The target is a PRD domain-containing protein from Erysipelotrichaceae, possibly just one domain of it: MLKERMDILQQASVISQEVSDYVKQVIDLLEPSFSEKESGMEMFTTHLAMATQRIINQDEVEQLDEAIWNDVLKSPCYDLAEQTFITIEEMAPCKFPEGEKRFLMMHLCNLHQ

The starting binder is an antibody Fv with a heavy and a light chain: VH: QVQLVQSGAEVKKPGSSVKVSCKASGGTLRNSIVSWVRQAPGQGLEWMGWILPALDFSNYAQKFQGRVIITADESSNTAYMELNSLKSEDTAVYYCAKFPVRSSGSSESPSGNALDIWGQGTMVTVSS VL: DIVLTQTPLSLPVSLGDQASISCRSSQSLLDSDSINRFHWYLQKPGQSPKLLIYKVSNRFSGVPDRFSGSGSGTDFTLKISRVEAEDLGVYFCSQVMFLGKYTFGAGTKLELK

The site centers on a target helix carrying Arg5, Ile8, Leu9, Gln11 and Ala12, and the following loop, Ser13 to Ser16. Target Thr46, Met50, Gln53 and Asn57 add more helical surface, with Asp59 in a loop beyond. The heavy chain mainly covers the first helix, while the light chain's CDR-L3 lies against the Ser13 loop and Gln53.

All structures and binding effects here are computed, not measured. Numbering is sequential along each chain. Each mutant is compared with the template, the best design so far, which is initially the starting Fv.

The first mutant combines heavy Phe57 to Met with light Phe98 to Gln, Leu99 to Ser and Lys101 to Asn, and it scores far below the template. Light Phe98 lies across target Ser13 to Ser16 and Gln53, whereas Gln only grazes this patch. Light Ser99 gives up leucine's contacts with target Met50, Gln53 and Arg54, and light Asn101 loses the salt bridge to target Asp59. Heavy Met57 trades target Thr46 for Leu9. No single loss can be assigned the blame.

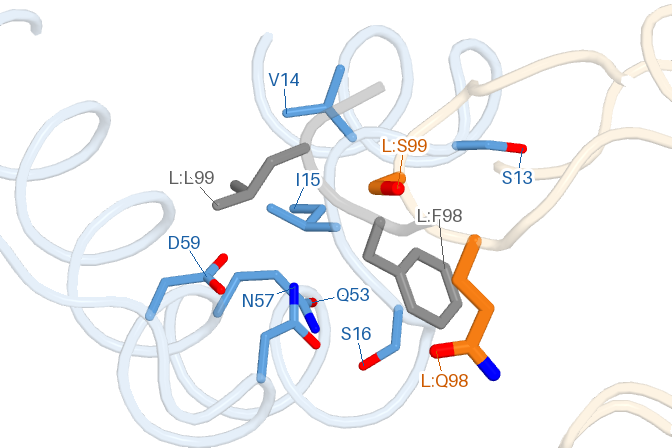
Light Phe98 to Gln and Leu99 to Ser near target Ser13 to Ser16 and Gln53, with old side chains gray, new ones orange and target residues blue. Each close-up shows one of several predicted models, with close polar atoms joined by dashes; the text follows the consensus of the predictions, so the two can differ.

Light Phe98 to Gln, taken alone, is predicted to bind worse. Glutamine keeps the backbone hydrogen bond to target Asn57 and adds a hydrogen bond to Gln53, but no longer covers Ser13, Val14 or Ile15. The new polar bond apparently cannot replace the ring's broad contact.

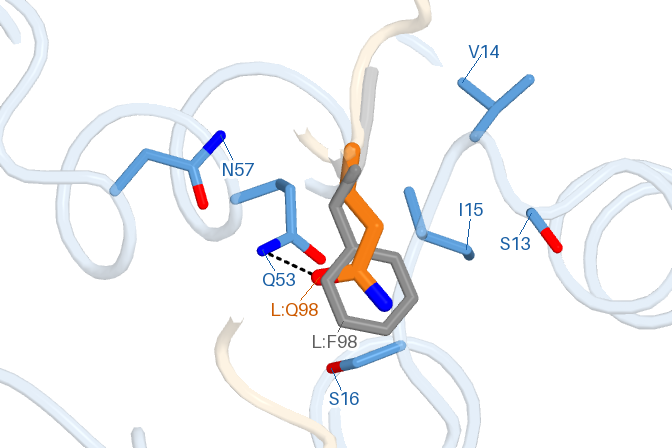
Light Phe98 to Gln beside target Ser13 to Ser16, Gln53 and Asn57.

With light Phe98 to Val, the design comes out far behind in the prediction. Valine is hydrophobic but short, and only brushes target Ser13, Asn57 and Asp59. Heavy Phe99 and Val101 also lose contact with target Ala12. Nonpolar character seems insufficient without reach.

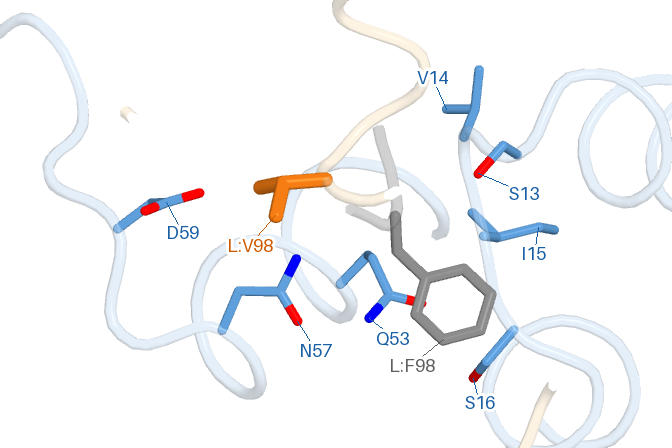
Light Phe98 to Val with target Ser13 to Ser16, Gln53, Asn57 and Asp59.

A heavy-chain mutant carrying Leu52 to Ile, Leu55 to Asp, Phe57 to Ile and Asn113 to Leu scores far below the template. It yields no reliable docked structure, so its contacts are unknown. In the template, heavy Leu55 rests against target Arg5, Ile8 and Leu9. A charge beside those last two nonpolar residues could be costly, but that is conjecture.

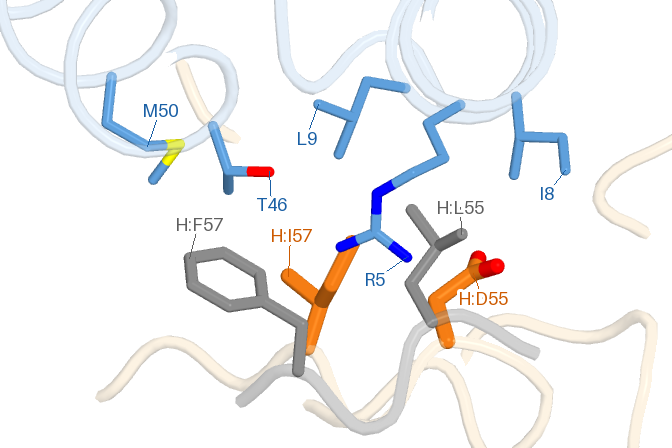
Heavy Leu55 to Asp and Phe57 to Ile, overlaid on the template's pose near target Arg5, Ile8, Leu9, Thr46 and Met50.

Heavy Asn113 to Thr scores about level with the template, which stays in place. Asparagine hydrogen-bonds to target Ser13 and the backbone of Ala12, while threonine makes only glancing contact with Ser13. Those bonds appear dispensable when a small polar residue takes over.

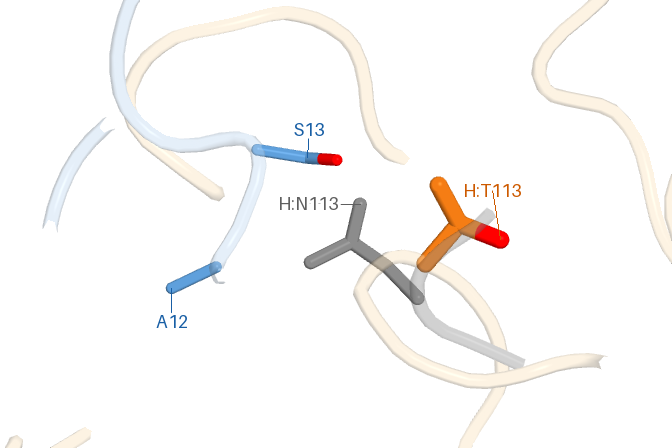
Heavy Asn113 to Thr next to target Ala12 and Ser13.

Changing light Phe98 to Asn gives a mutant predicted to bind much worse. The short amide scarcely reaches target Ser13 and Asn57, and the salt bridge from light Lys101 to target Asp59 disappears. As with valine, shortening this side chain seems to unsettle its neighbors.

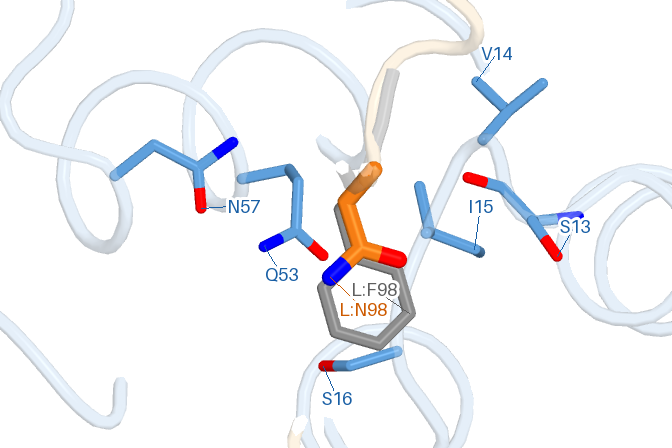
Light Phe98 to Asn against target Ser13 to Ser16, Gln53 and Asn57.

Heavy Leu52 to Met leaves the prediction essentially unchanged and is not kept. The contact moves from target Ile8 to Leu9, plausibly an even exchange of hydrophobic partners.

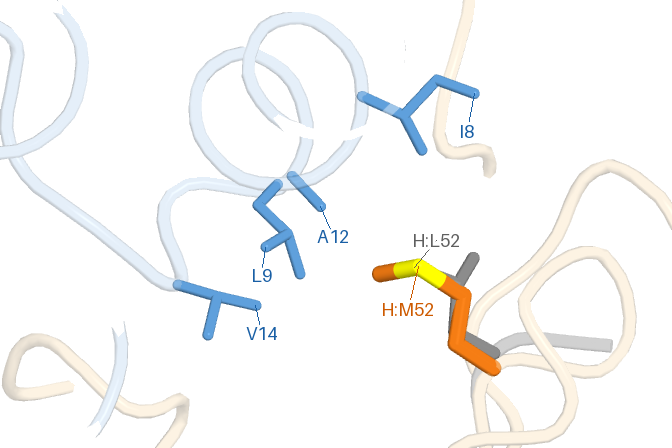
Heavy Leu52 to Met near target Ile8, Leu9, Ala12 and Val14.

Together, light Asn58 to Asp, Phe98 to Tyr and Leu99 to Gly come out behind in the prediction. Light position 58 has no stable target contact in either form. Tyrosine retains much of the ring's footprint but loses target Val14 and the backbone bond to Asn57. Glycine sheds leucine's side-chain contacts while bonding to the backbone of target Ser13 as well as Val14. The pose also shifts, further obscuring the cause.

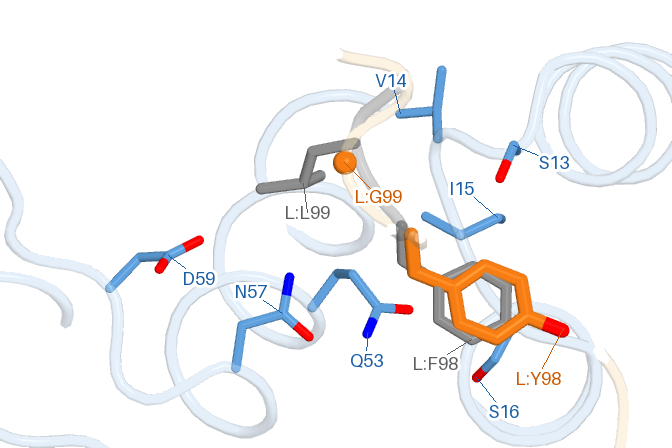
Light Phe98 to Tyr and Leu99 to Gly with target Ser13 to Ser16, Gln53 and Asn57.

Light Gly100 to Ala scores above the template and replaces it. Both residues only skim target Ser13 and Val14. Heavy Asn113 now bonds to the backbone of target Ser13, while light Asp33 and Arg37 lose hydrogen bonds to the target. The contacts do not explain the gain, though alanine may steady CDR-L3 by limiting its flexibility.

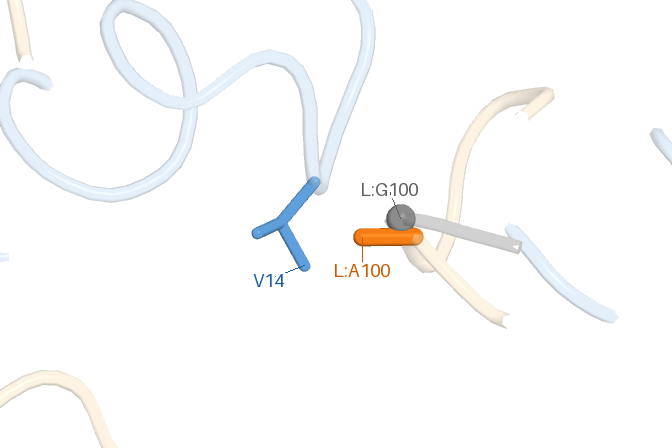
Light Gly100 to Ala beside target Val14.

The next mutant joins heavy Leu55 to Tyr and Ser107 to Gln with light Leu99 to Gln, and is predicted to bind far worse. Heavy Tyr55 keeps target Arg5 and Ile8 but misses Leu9, and heavy position 107 remains peripheral. Light Gln99 gains hydrogen bonds to the backbones of target Ser13 and Met50 but loses contact with Arg54. Poorer nonpolar fit may outweigh the added bonds.

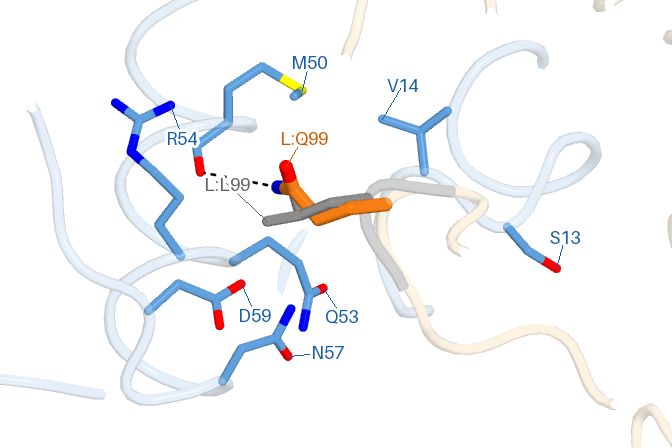
Light Leu99 to Gln among target Ser13, Val14, Met50, Gln53 and Arg54.

Heavy Asn113 to Ile scores below the template. Its hydrogen bonds to the backbone of target Ala12 and Ser13 vanish, leaving a faint contact with Ser13. Threonine also lost hydrogen bonds, without penalty on the earlier template, so the trouble may be a larger nonpolar group beside polar atoms.

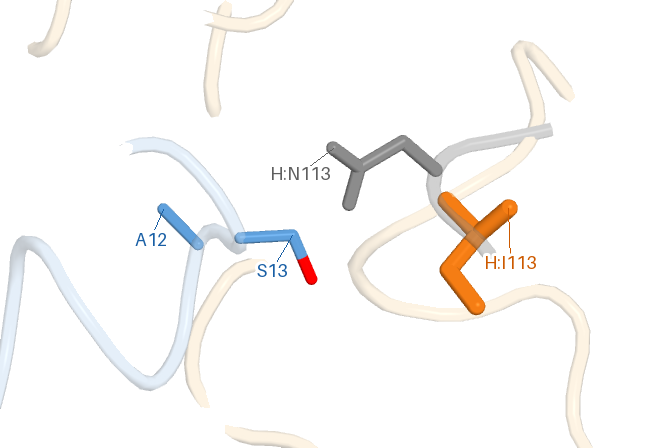
Heavy Asn113 to Ile at target Ala12 and Ser13.

Heavy Ala54 to Ile and Phe57 to Leu, combined with light Leu99 to Gly, come out ahead in the prediction and form the new template. Heavy Ile54 settles against target Ile8, which alanine hardly reached. Heavy Leu57 keeps target Thr46 and Met50 but releases Leu9. Light Gly99 again exchanges side-chain contacts for a backbone bond to target Ser13. The added hydrophobic contact is a plausible contributor, but glycine has now appeared in both a gain and a loss, and no mutation is isolated.

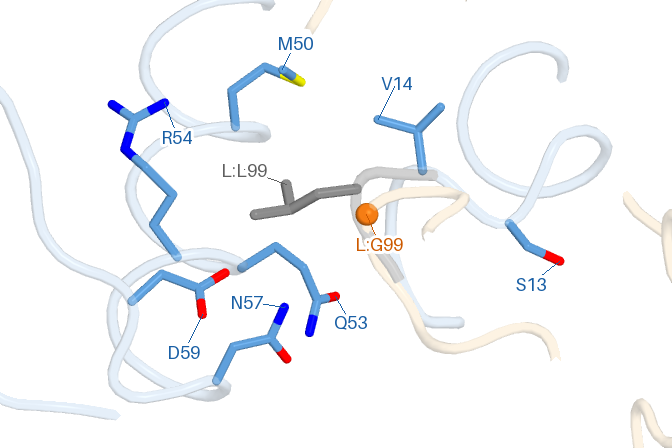
Light Leu99 to Gly near target Ser13, Val14, Met50, Gln53 and Arg54.

A mutant with heavy Phe99 to Ala, Arg102 to Asn and Ser107 to Gly, plus light Lys101 to Arg, is predicted to bind better and becomes the template. Heavy Ala99 leaves target Ala12, heavy Asn102 loses a backbone bond to target Gln11, and heavy Gly107 lets go of target Asp7, Gln10 and Gln11. Light Arg101 merely grazes target Asp59, with no salt bridge. These losses cannot account for the improvement, which might instead reflect loop conformation.

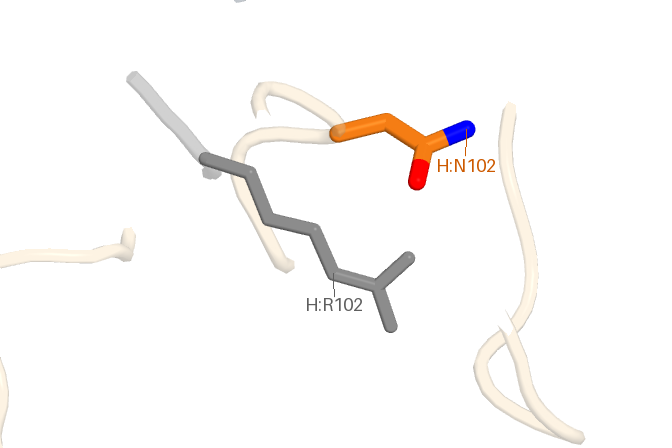
Heavy Arg102 to Asn, with the old binder overlaid on the new pose and no target residue near enough to draw.

Mutating heavy Leu52 to Thr, Leu57 to Phe and Val101 to Tyr puts the design far behind in the prediction. Threonine loses leucine's marginal contacts with target Ile8, Leu9 and Ala12. Heavy Phe57 reaches target Met50 as heavy Asn59 loses it, and heavy Tyr101 adds target Ile8 to Gln11 and Ala12. The contacts offer no clear cause, and the extra ones bring no net benefit.

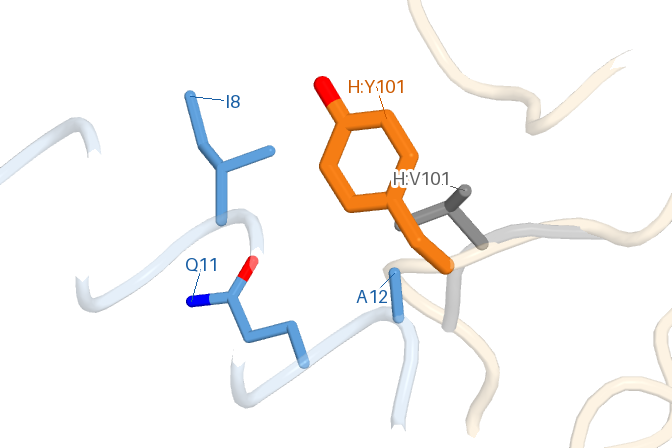
Heavy Val101 to Tyr alongside target Ile8, Gln11 and Ala12.

Heavy Ser103 to Gly and Asn113 to Asp, with light Ser32 to Gly and Phe98 to Ala, score far below the template. Neither serine had much contact with the target. Heavy Asp113 bonds to target Ser13 instead of the Ala12 backbone. Light Ala98 keeps target Ile15, Ser16 and the Asn57 bond but loses Ser13 and Gln53. Given the single mutants at that position, the missing ring is the leading suspect.

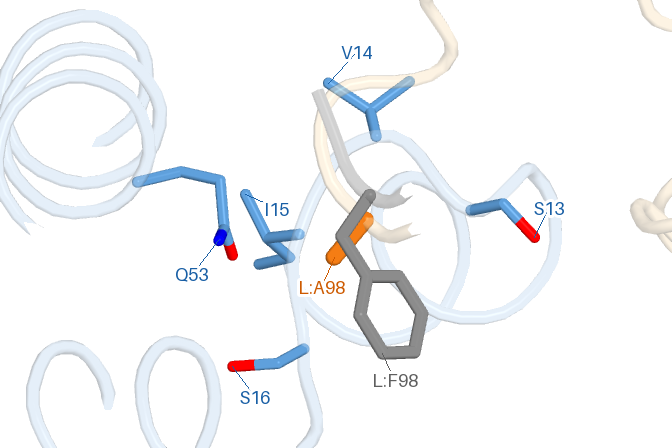
Light Phe98 to Ala facing target Ser13 to Ser16 and Gln53.

The best design carries heavy Ile54, Leu57, Ala99, Asn102 and Gly107 with light Gly99, Ala100 and Arg101. It is predicted to bind far better than the start, with a confidently modelled interface: VH: QVQLVQSGAEVKKPGSSVKVSCKASGGTLRNSIVSWVRQAPGQGLEWMGWILPILDLSNYAQKFQGRVIITADESSNTAYMELNSLKSEDTAVYYCAKAPVNSSGSGESPSGNALDIWGQGTMVTVSS VL: DIVLTQTPLSLPVSLGDQASISCRSSQSLLDSDSINRFHWYLQKPGQSPKLLIYKVSNRFSGVPDRFSGSGSGTDFTLKISRVEAEDLGVYFCSQVMFGARYTFGAGTKLELK

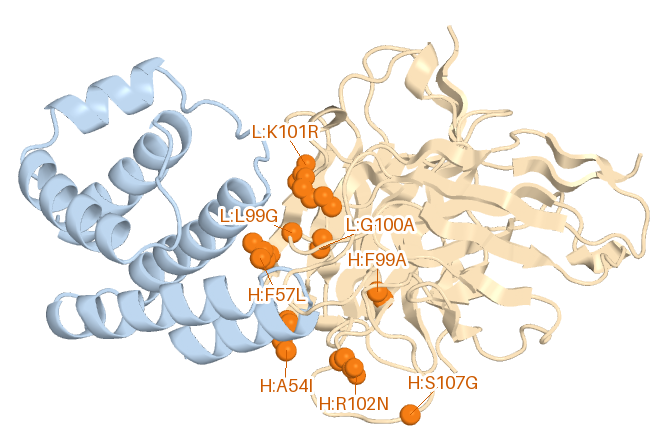
The final complex, with the target pale blue, the binder pale orange and side chains that differ from the start as orange spheres.

Against this target, the predictions most clearly favor phenylalanine at light 98, spanning target Ser13, Ile15, Ser16 and Gln53 while its backbone bonds to Asn57. Shorter or polar replacements are best avoided. Alanine is favored over glycine at light 100, beside target Val14. Light 99 keeps a backbone bond to that valine and, in the right combination, needs no side chain.

On the heavy chain, the best design meets target Ile8 and Leu9 with aliphatic Ile54 and Leu55, Thr46 with Leu57, Gln11 and Ala12 with Val101, and Val14 and Met50 with Trp50. These choices are not tested individually. Heavy 113 appears to suit a small, neutral polar residue better than isoleucine. The salt bridge to target Asp59 seems optional, and the predictions give little reason to trade close nonpolar fit for extra hydrogen bonds.